Substitutions in a minibinder against Callevirus Cpn10

The target was the chaperonin Cpn10 from Callevirus: MKILGDRIMIKPYKENTVDEGSGMTFRPDDDNIPSAVVVMVSEELKSKGEFVNIPEVGDKVFYVRPREKGKCQYEDKDHYIIPIANIVAIL

The starting binder was: QSPEDFAKKGGIAPVIAKGFGEEVRKYEAAKGNPEEARRLRRELREDIRENVRELRRMLRSAKSPSVRAAITMKLYYIISQNPEFLQ

Co-folded model of the target and the binder:
């Protein structure tokens, strides 16, 4: 499966106060900020050279929920395909 | 210290993108079709405005200084790159 355009696929998650897989610590009072793991990145993002700090597969990110749900099924689990413009930061 | 530097010190790396480049390119490619161009411009405006509203909502609930800095920087880039859509 390939992602097209200026998009990435993410899997939202609910964190504890410590993410053992990444070593990052989320503060409890920021648990309302949408966060996800990057599952797939469009190859078109790298070829355009227009972006700084493109997330990689496995990165934890904060994101802006899209105006319309980009909800999809991937490997029988809910995922989102969203524009990279919706990504705020890599954790 | 800039918000970008502060966010990096908190273990958070901002993602910098040219806002809504794909949607802008679609709109520009449609200029030979006035009805489609008007539709795409309206959709682009709605997407930009919704992003700003959601980022402001997220900023109101964020407590960590580094998280707040990352959100603020994203708002700055969107607003500075798209002033015509945010009236």

All structures and binding effects here were computed, and none was tested experimentally.

Each variant was built on and compared with the template, the best design so far. The first combined N51H, L55F and A62L. In the binder's third helix, Asn51 had grazed target Val64, Ala85 and Asn86, and Leu55 had packed on target Val64, while the loop residue Ala62 lay against target Ile33. For predicted binding, the combination was very harmful. No reliable bound structure emerged, so no single substitution could be blamed.

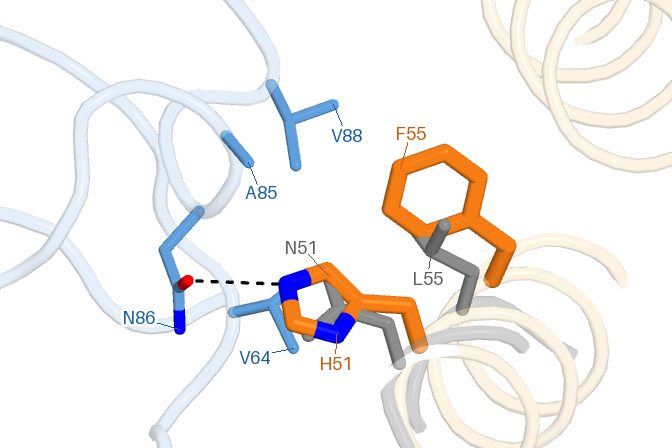
N51H and L55F near target Val64, Ala85, Asn86 and Val88, with old side chains gray, new ones orange and target residues blue. Here and below, any dashes link polar atoms that lie close in one sampled model; the text goes by what most predictions agree on, which may be fewer bonds.

The next variant carried V15N, E54D and L55F. The binder's loop residue Val15 had nestled among target Pro55, Ile84, Ile87, Ala89 and Ile90, its backbone hydrogen-bonded to that of target Val88. Binder Glu54 and Leu55 had rested on target Val64. The predicted binding outcome was a large loss, again without a dependable pose. A polar asparagine plausibly suited Val15's nonpolar surroundings poorly, although the other substitutions could have contributed.

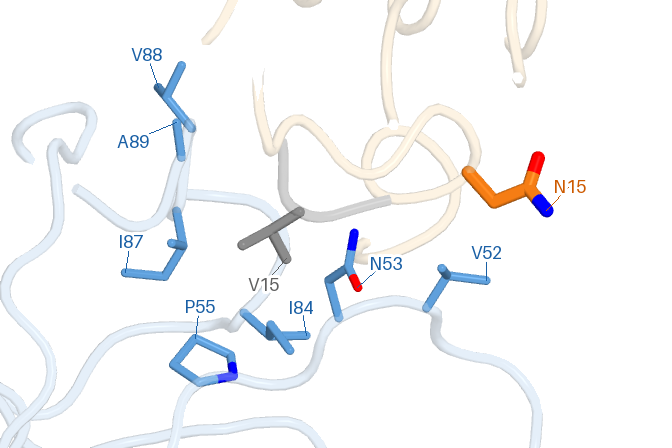
V15N, overlaid on the template's pose, near target Pro55, Ile84, Ile87, Val88 and Ala89.

E46K reversed a charge in the binder's third helix, where Glu46 had formed a salt bridge with target Arg67. The variant was predicted to rank alongside the template as a binder. The lysine packed on that arginine despite their like charges, suggesting that the salt bridge contributed little.

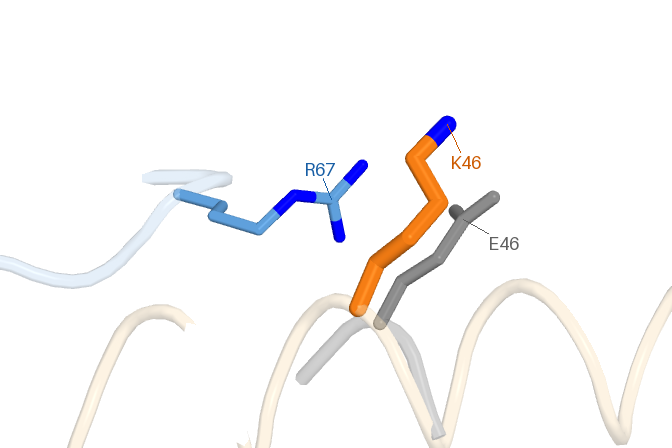
E46K beside target Arg67.

E22H, E54K and A70L came together. In the binder's second helix, Glu22 had formed a salt bridge with target Arg7 and a hydrogen bond to the backbone of target Asp6, close to that residue's like charge. Binder Glu54 had packed on target Val64, and Ala70, in the fourth helix, had brushed target Val88 and Ala89. Relative to the template, the set seemed to disfavor complex formation in the model. His22 lacked the salt bridge, and binder Val67 left target Phe62. These losses may have outweighed Lys54's new hydrogen bond to the backbone of target Arg65 and Leu70's packing on target Ala89.

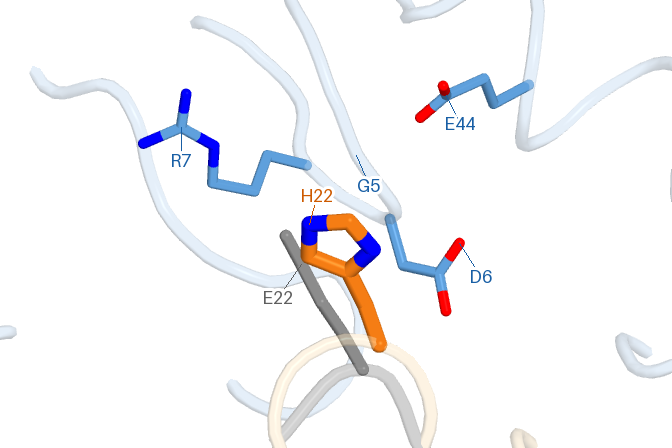
E22H near target Gly5, Asp6, Arg7 and Glu44.

E46D shortened the binder side chain that paired with target Arg67. For predicted binding, it was inconsequential. Asp46 made no lasting target contact, while binder Asp47 gained a salt bridge with target Lys69. As with E46K, the original pairing looked dispensable.

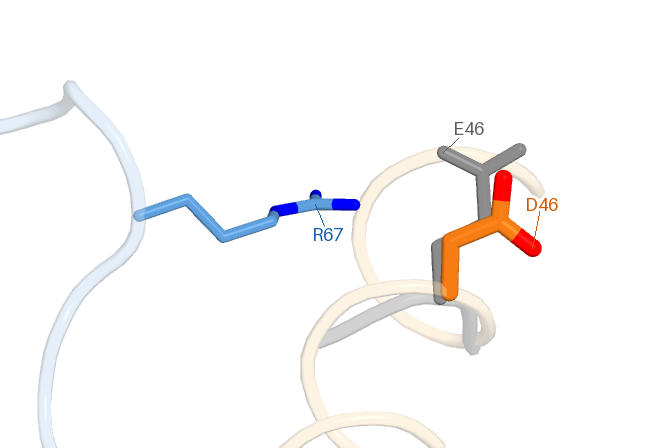
E46D beside target Arg67.

I12L, P14R and L55Y followed. In the binder's first loop, Ile12 had packed on target Leu91, and Pro14 had made a backbone hydrogen bond to target Asn53; binder Leu55 had touched target Val64. The computed binding outcome was a heavy loss against the template. The complex could not be modeled with confidence, leaving no contacts to explain why.

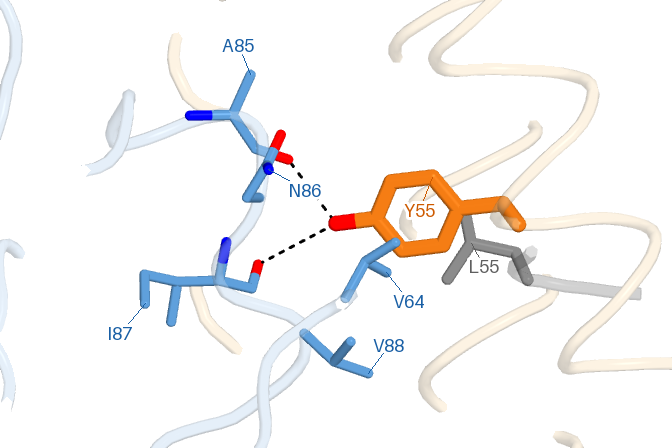
L55Y near target Val64 and Ala85 through Val88.

A17G removed the methyl group with which the binder's loop residue Ala17 had packed on target Phe51. With it, the binder was predicted to rank above the template. Gly17 only skimmed target Glu50 and Phe51, but binder Ala13 now packed on target Asn53. Glycine permits backbone angles that alanine disfavors, so it may have let the loop settle more comfortably. This variant became the template.

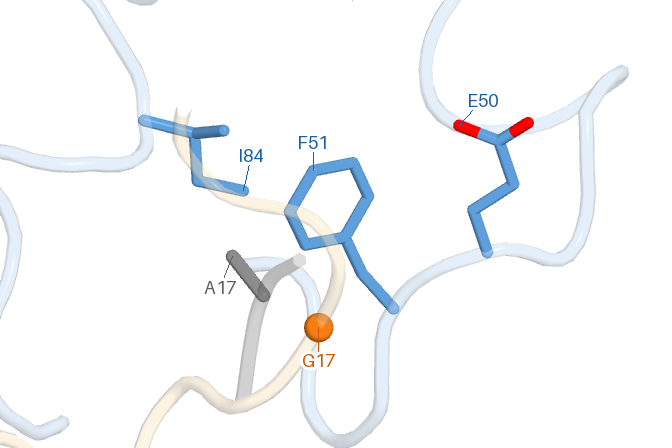
A17G near target Glu50, Phe51 and Ile84.

The next variant joined E4I, R25K and E50T. Binder Glu4, in the first helix, had hardly reached target Val52. Binder Arg25, in the second, had formed salt bridges with target Asp6 and Glu50, and binder Glu50, in the third, had packed on target Arg67. The set seemed to leave modeled complex formation unaffected. Ile4 made no steady contact, Thr50 kept the packing, and Lys25 lost the bridges. Binder Glu22 switched partners from target Arg7 to target Lys48, suggesting that this charged patch could rearrange at little cost.

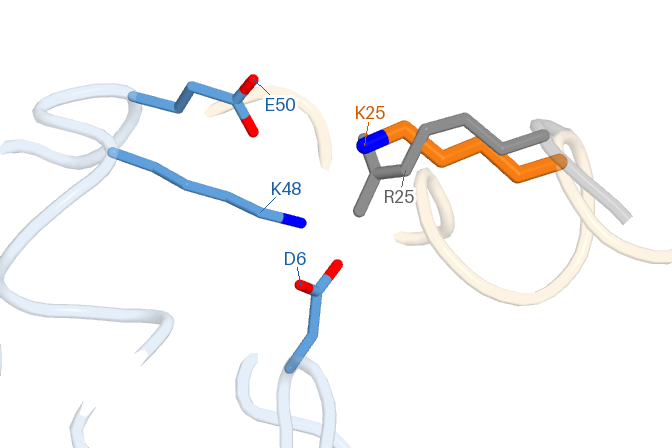
R25K near target Asp6, Lys48 and Glu50.

P14F, K63R and K74R were tried together. The backbones of binder Pro14 and Lys63 had hydrogen-bonded to target Asn53 and Asp30, respectively. Binder Lys74, in the fourth helix, had bonded to the backbone of target Ala85 and Ile87 and packed on target Val88. For binding, the expected effect was negligible. Arg74 preserved those contacts, as another long hydrogen-bond donor might. Phe14 kept its bond and added packing on target Ala89, perhaps offsetting the backbone bonds lost at binder positions 15 and 63.

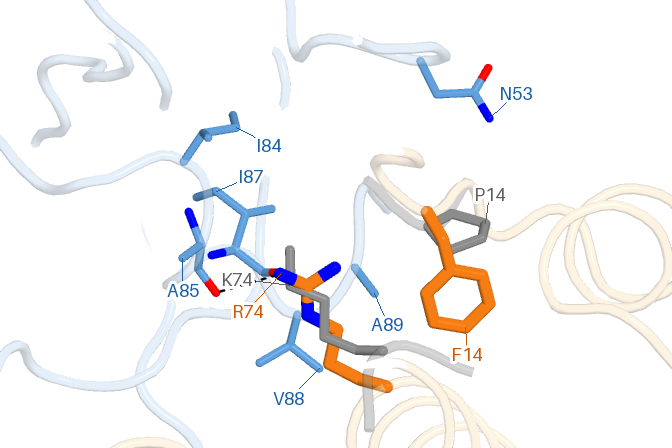
K74R and P14F near target Asn53, Ala85, Ile87, Val88 and Ala89.

A13F, K18R and E22R came next. Binder Ala13 had packed on target Asn53 and Ile90 and paired with the latter's backbone. Binder Lys18 had lightly touched target Glu50 and Phe51, and binder Glu22 had engaged target Asp6 and Arg7. The predicted binding outcome was a wash. Phe13 kept only the backbone pairing, Arg18 stayed peripheral, and Arg22 merely packed on target Asp6. Losing Glu22's salt bridge was therefore tolerable, at least in this combination.

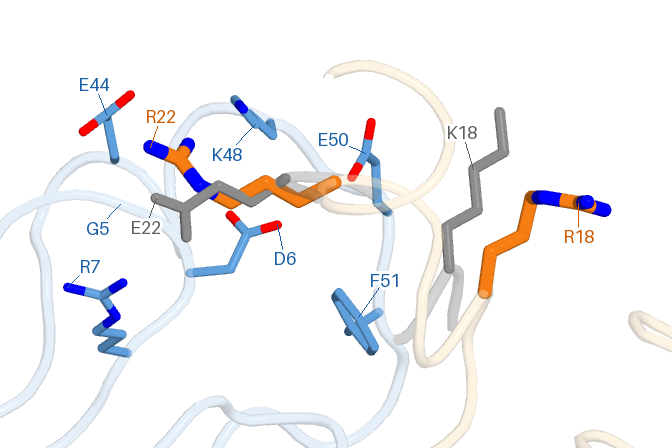
E22R and K18R near target Asp6, Arg7, Lys48, Glu50 and Phe51.

Another variant combined A13R, S64K and V67T. Binder Ala13 had lain against target Asn53 and Ile90. The backbone of binder Ser64, in a loop, had bonded to target Asp30, and binder Val67, in the fourth helix, had packed on target Asp30 and Phe62. In the predictions, this binder ranked above the template. Arg13 retained alanine's contacts, Lys64 added packing on target Asp29 and Asp30, and Thr67 kept valine's packing while hydrogen-bonding to target Asp30. A positive charge and a hydroxyl plausibly suited this acidic loop, though no substitution was isolated. All three entered the template.

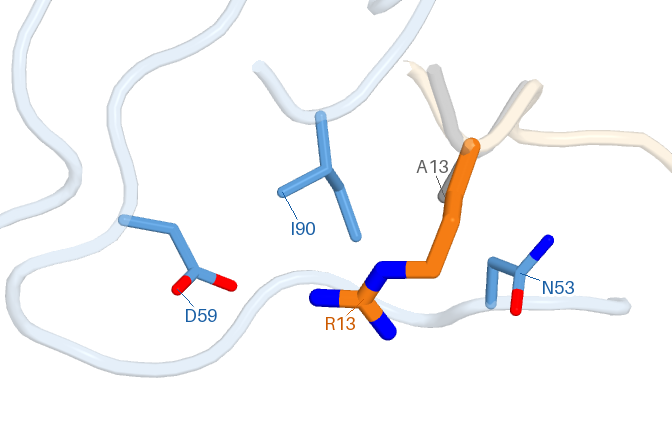
A13R near target Asn53, Asp59 and Ile90.

G19P, R25N and S61L were then introduced. The binder's loop residue Gly19 had skirted target Phe51, Ile84 and Ala85. Binder Arg25 had bridged to target Asp6 and Glu50, and binder Ser61, in the third helix, had hydrogen-bonded to target Asn32. Relative to the template, the set was predicted to disfavor complex formation. Pro19 packed on target Ala85, Asn25 lost steady contact, and Leu61 touched target Asn32 without bonding. The lost polar contacts or a stiffened loop could have been responsible.

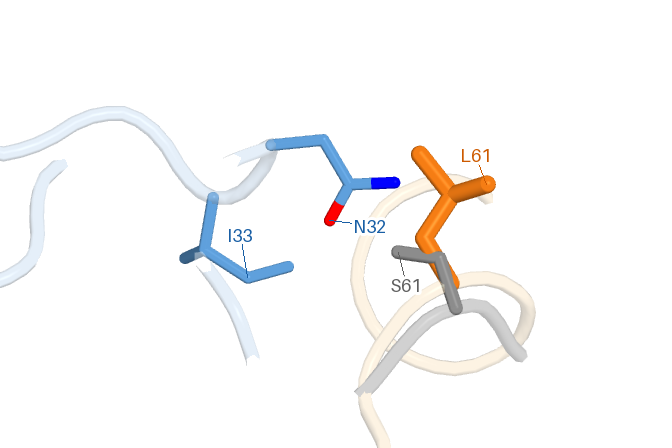
S61L near target Asn32 and Ile33.

L55Y was next tested alone, replacing the binder leucine that packed on target Val64. For modeled binding, it made no clear difference. Tyr55 packed on target Val64 and Val88 and bonded to the backbone of target Ala85 and Ile87, but binder Val15 lost some packing, perhaps canceling the benefit. An aromatic ring could thus fit here, at least on this template.

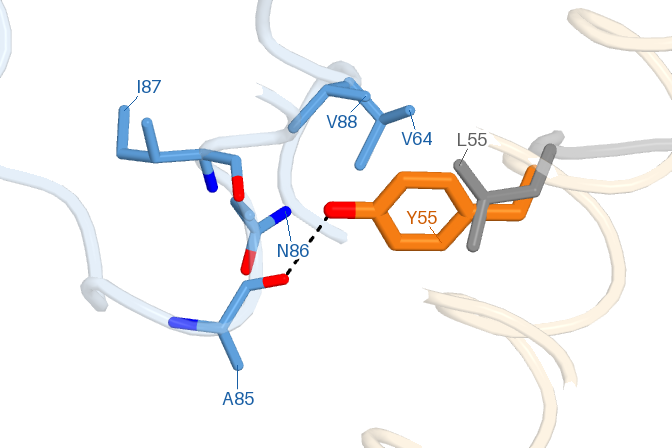
L55Y near target Val64, Ala85, Ile87 and Val88.

I16L, E46A and K63E formed the next variant. Binder Ile16 had paired backbones with target Val52, Glu46 had packed on target Arg67, and the backbone of Lys63 had bonded to target Asp30. The expected binding outcome was level with the template. All these contacts survived, although Glu63 brought a like charge near target Asp29 and Asp30. Positions 16 and 63 probably tolerated change because they bonded through the main chain.

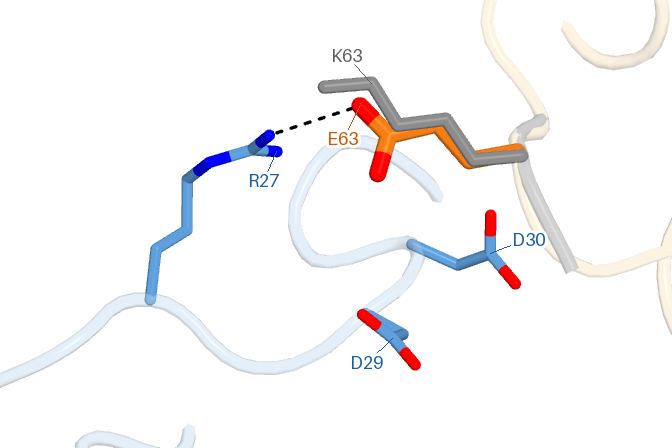
K63E near target Arg27, Asp29 and Asp30.

V15I, E50D and L55S altered binder Val15 in its nonpolar site, binder Glu50 against target Arg67, and binder Leu55 against target Val64. This binder was predicted to rank alongside the template. Ile15 still packed on target Pro55, Ile84 and Ile87 but lost its contacts with target residues 88 to 90. Asp50 kept its packing, and Ser55 scarcely reached the target. New packing by binder Ile16 on target Val52 and binder Met58 on target Val88 may have compensated.

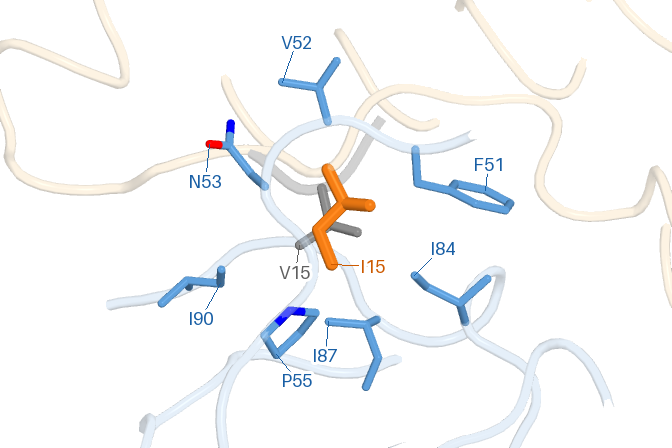
V15I near target Phe51, Pro55, Ile84, Ile87 and Ile90.

I16L, E50D and L55E were then combined. Binder Ile16 had paired with the backbone of target Val52, while binder Glu50 and Leu55 had packed on target Arg67 and Val64, respectively. Relative to the template, the set seemed to favor complex formation in the model. Leu16 and Asp50 kept those contacts, Glu55 packed on target Val64 and Val88, and binder Met58 gained target Tyr63 and Val88. Since I16L and E50D had appeared in neutral variants, L55E was a plausible contributor, but it was never isolated, and the contacts did not explain why an acid would suit this site. All three were kept.

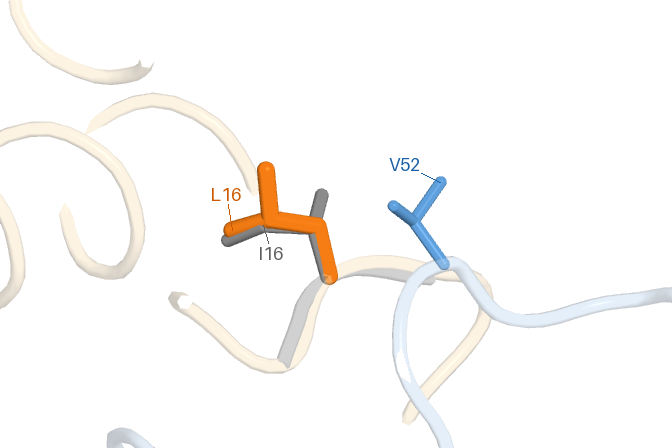
I16L beside target Val52.

That variant was the best overall, with a confidently modeled interface and predicted binding far better than the start's. It carried A13R, I16L, A17G, E50D, L55E, S64K and V67T: QSPEDFAKKGGIRPVLGKGFGEEVRKYEAAKGNPEEARRLRRELREDIRDNVREERRMLRSAKKPSTRAAITMKLYYIISQNPEFLQ

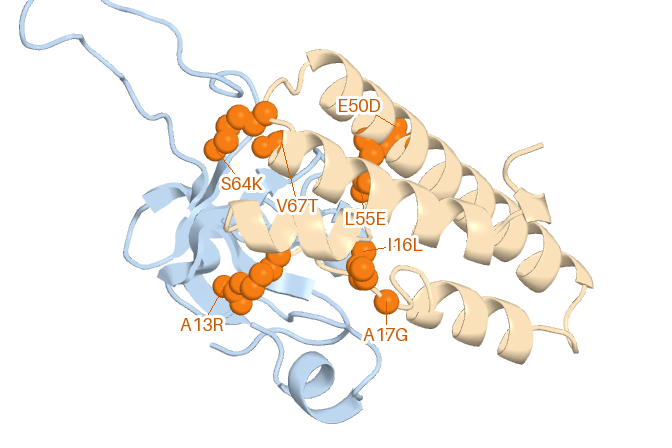
The final complex, with the target pale blue, the binder pale orange and side chains that differ from the start as orange spheres.

The predictions favored a binder loop, residues 13 to 18, that paired its backbone with target Ile90, Val88, Val52 and Glu50. It did best with a branched nonpolar residue at 15 and glycine at 17, the only substitution to help in isolation. Elsewhere on the binder, the favored arrangement had Met58 and a side chain at 55 covering target Val64 and Val88, lysine or arginine at 74 bonding to the backbone of target Ala85 and Ile87, and Lys64 and Thr67 facing the target's acidic Asp29 and Asp30. Charge at binder position 46 mattered little. The predictions counseled against a polar residue at 15, proline at 19, and stripping the polar contacts from 25 and 61 together, although each warning came from variants with several substitutions.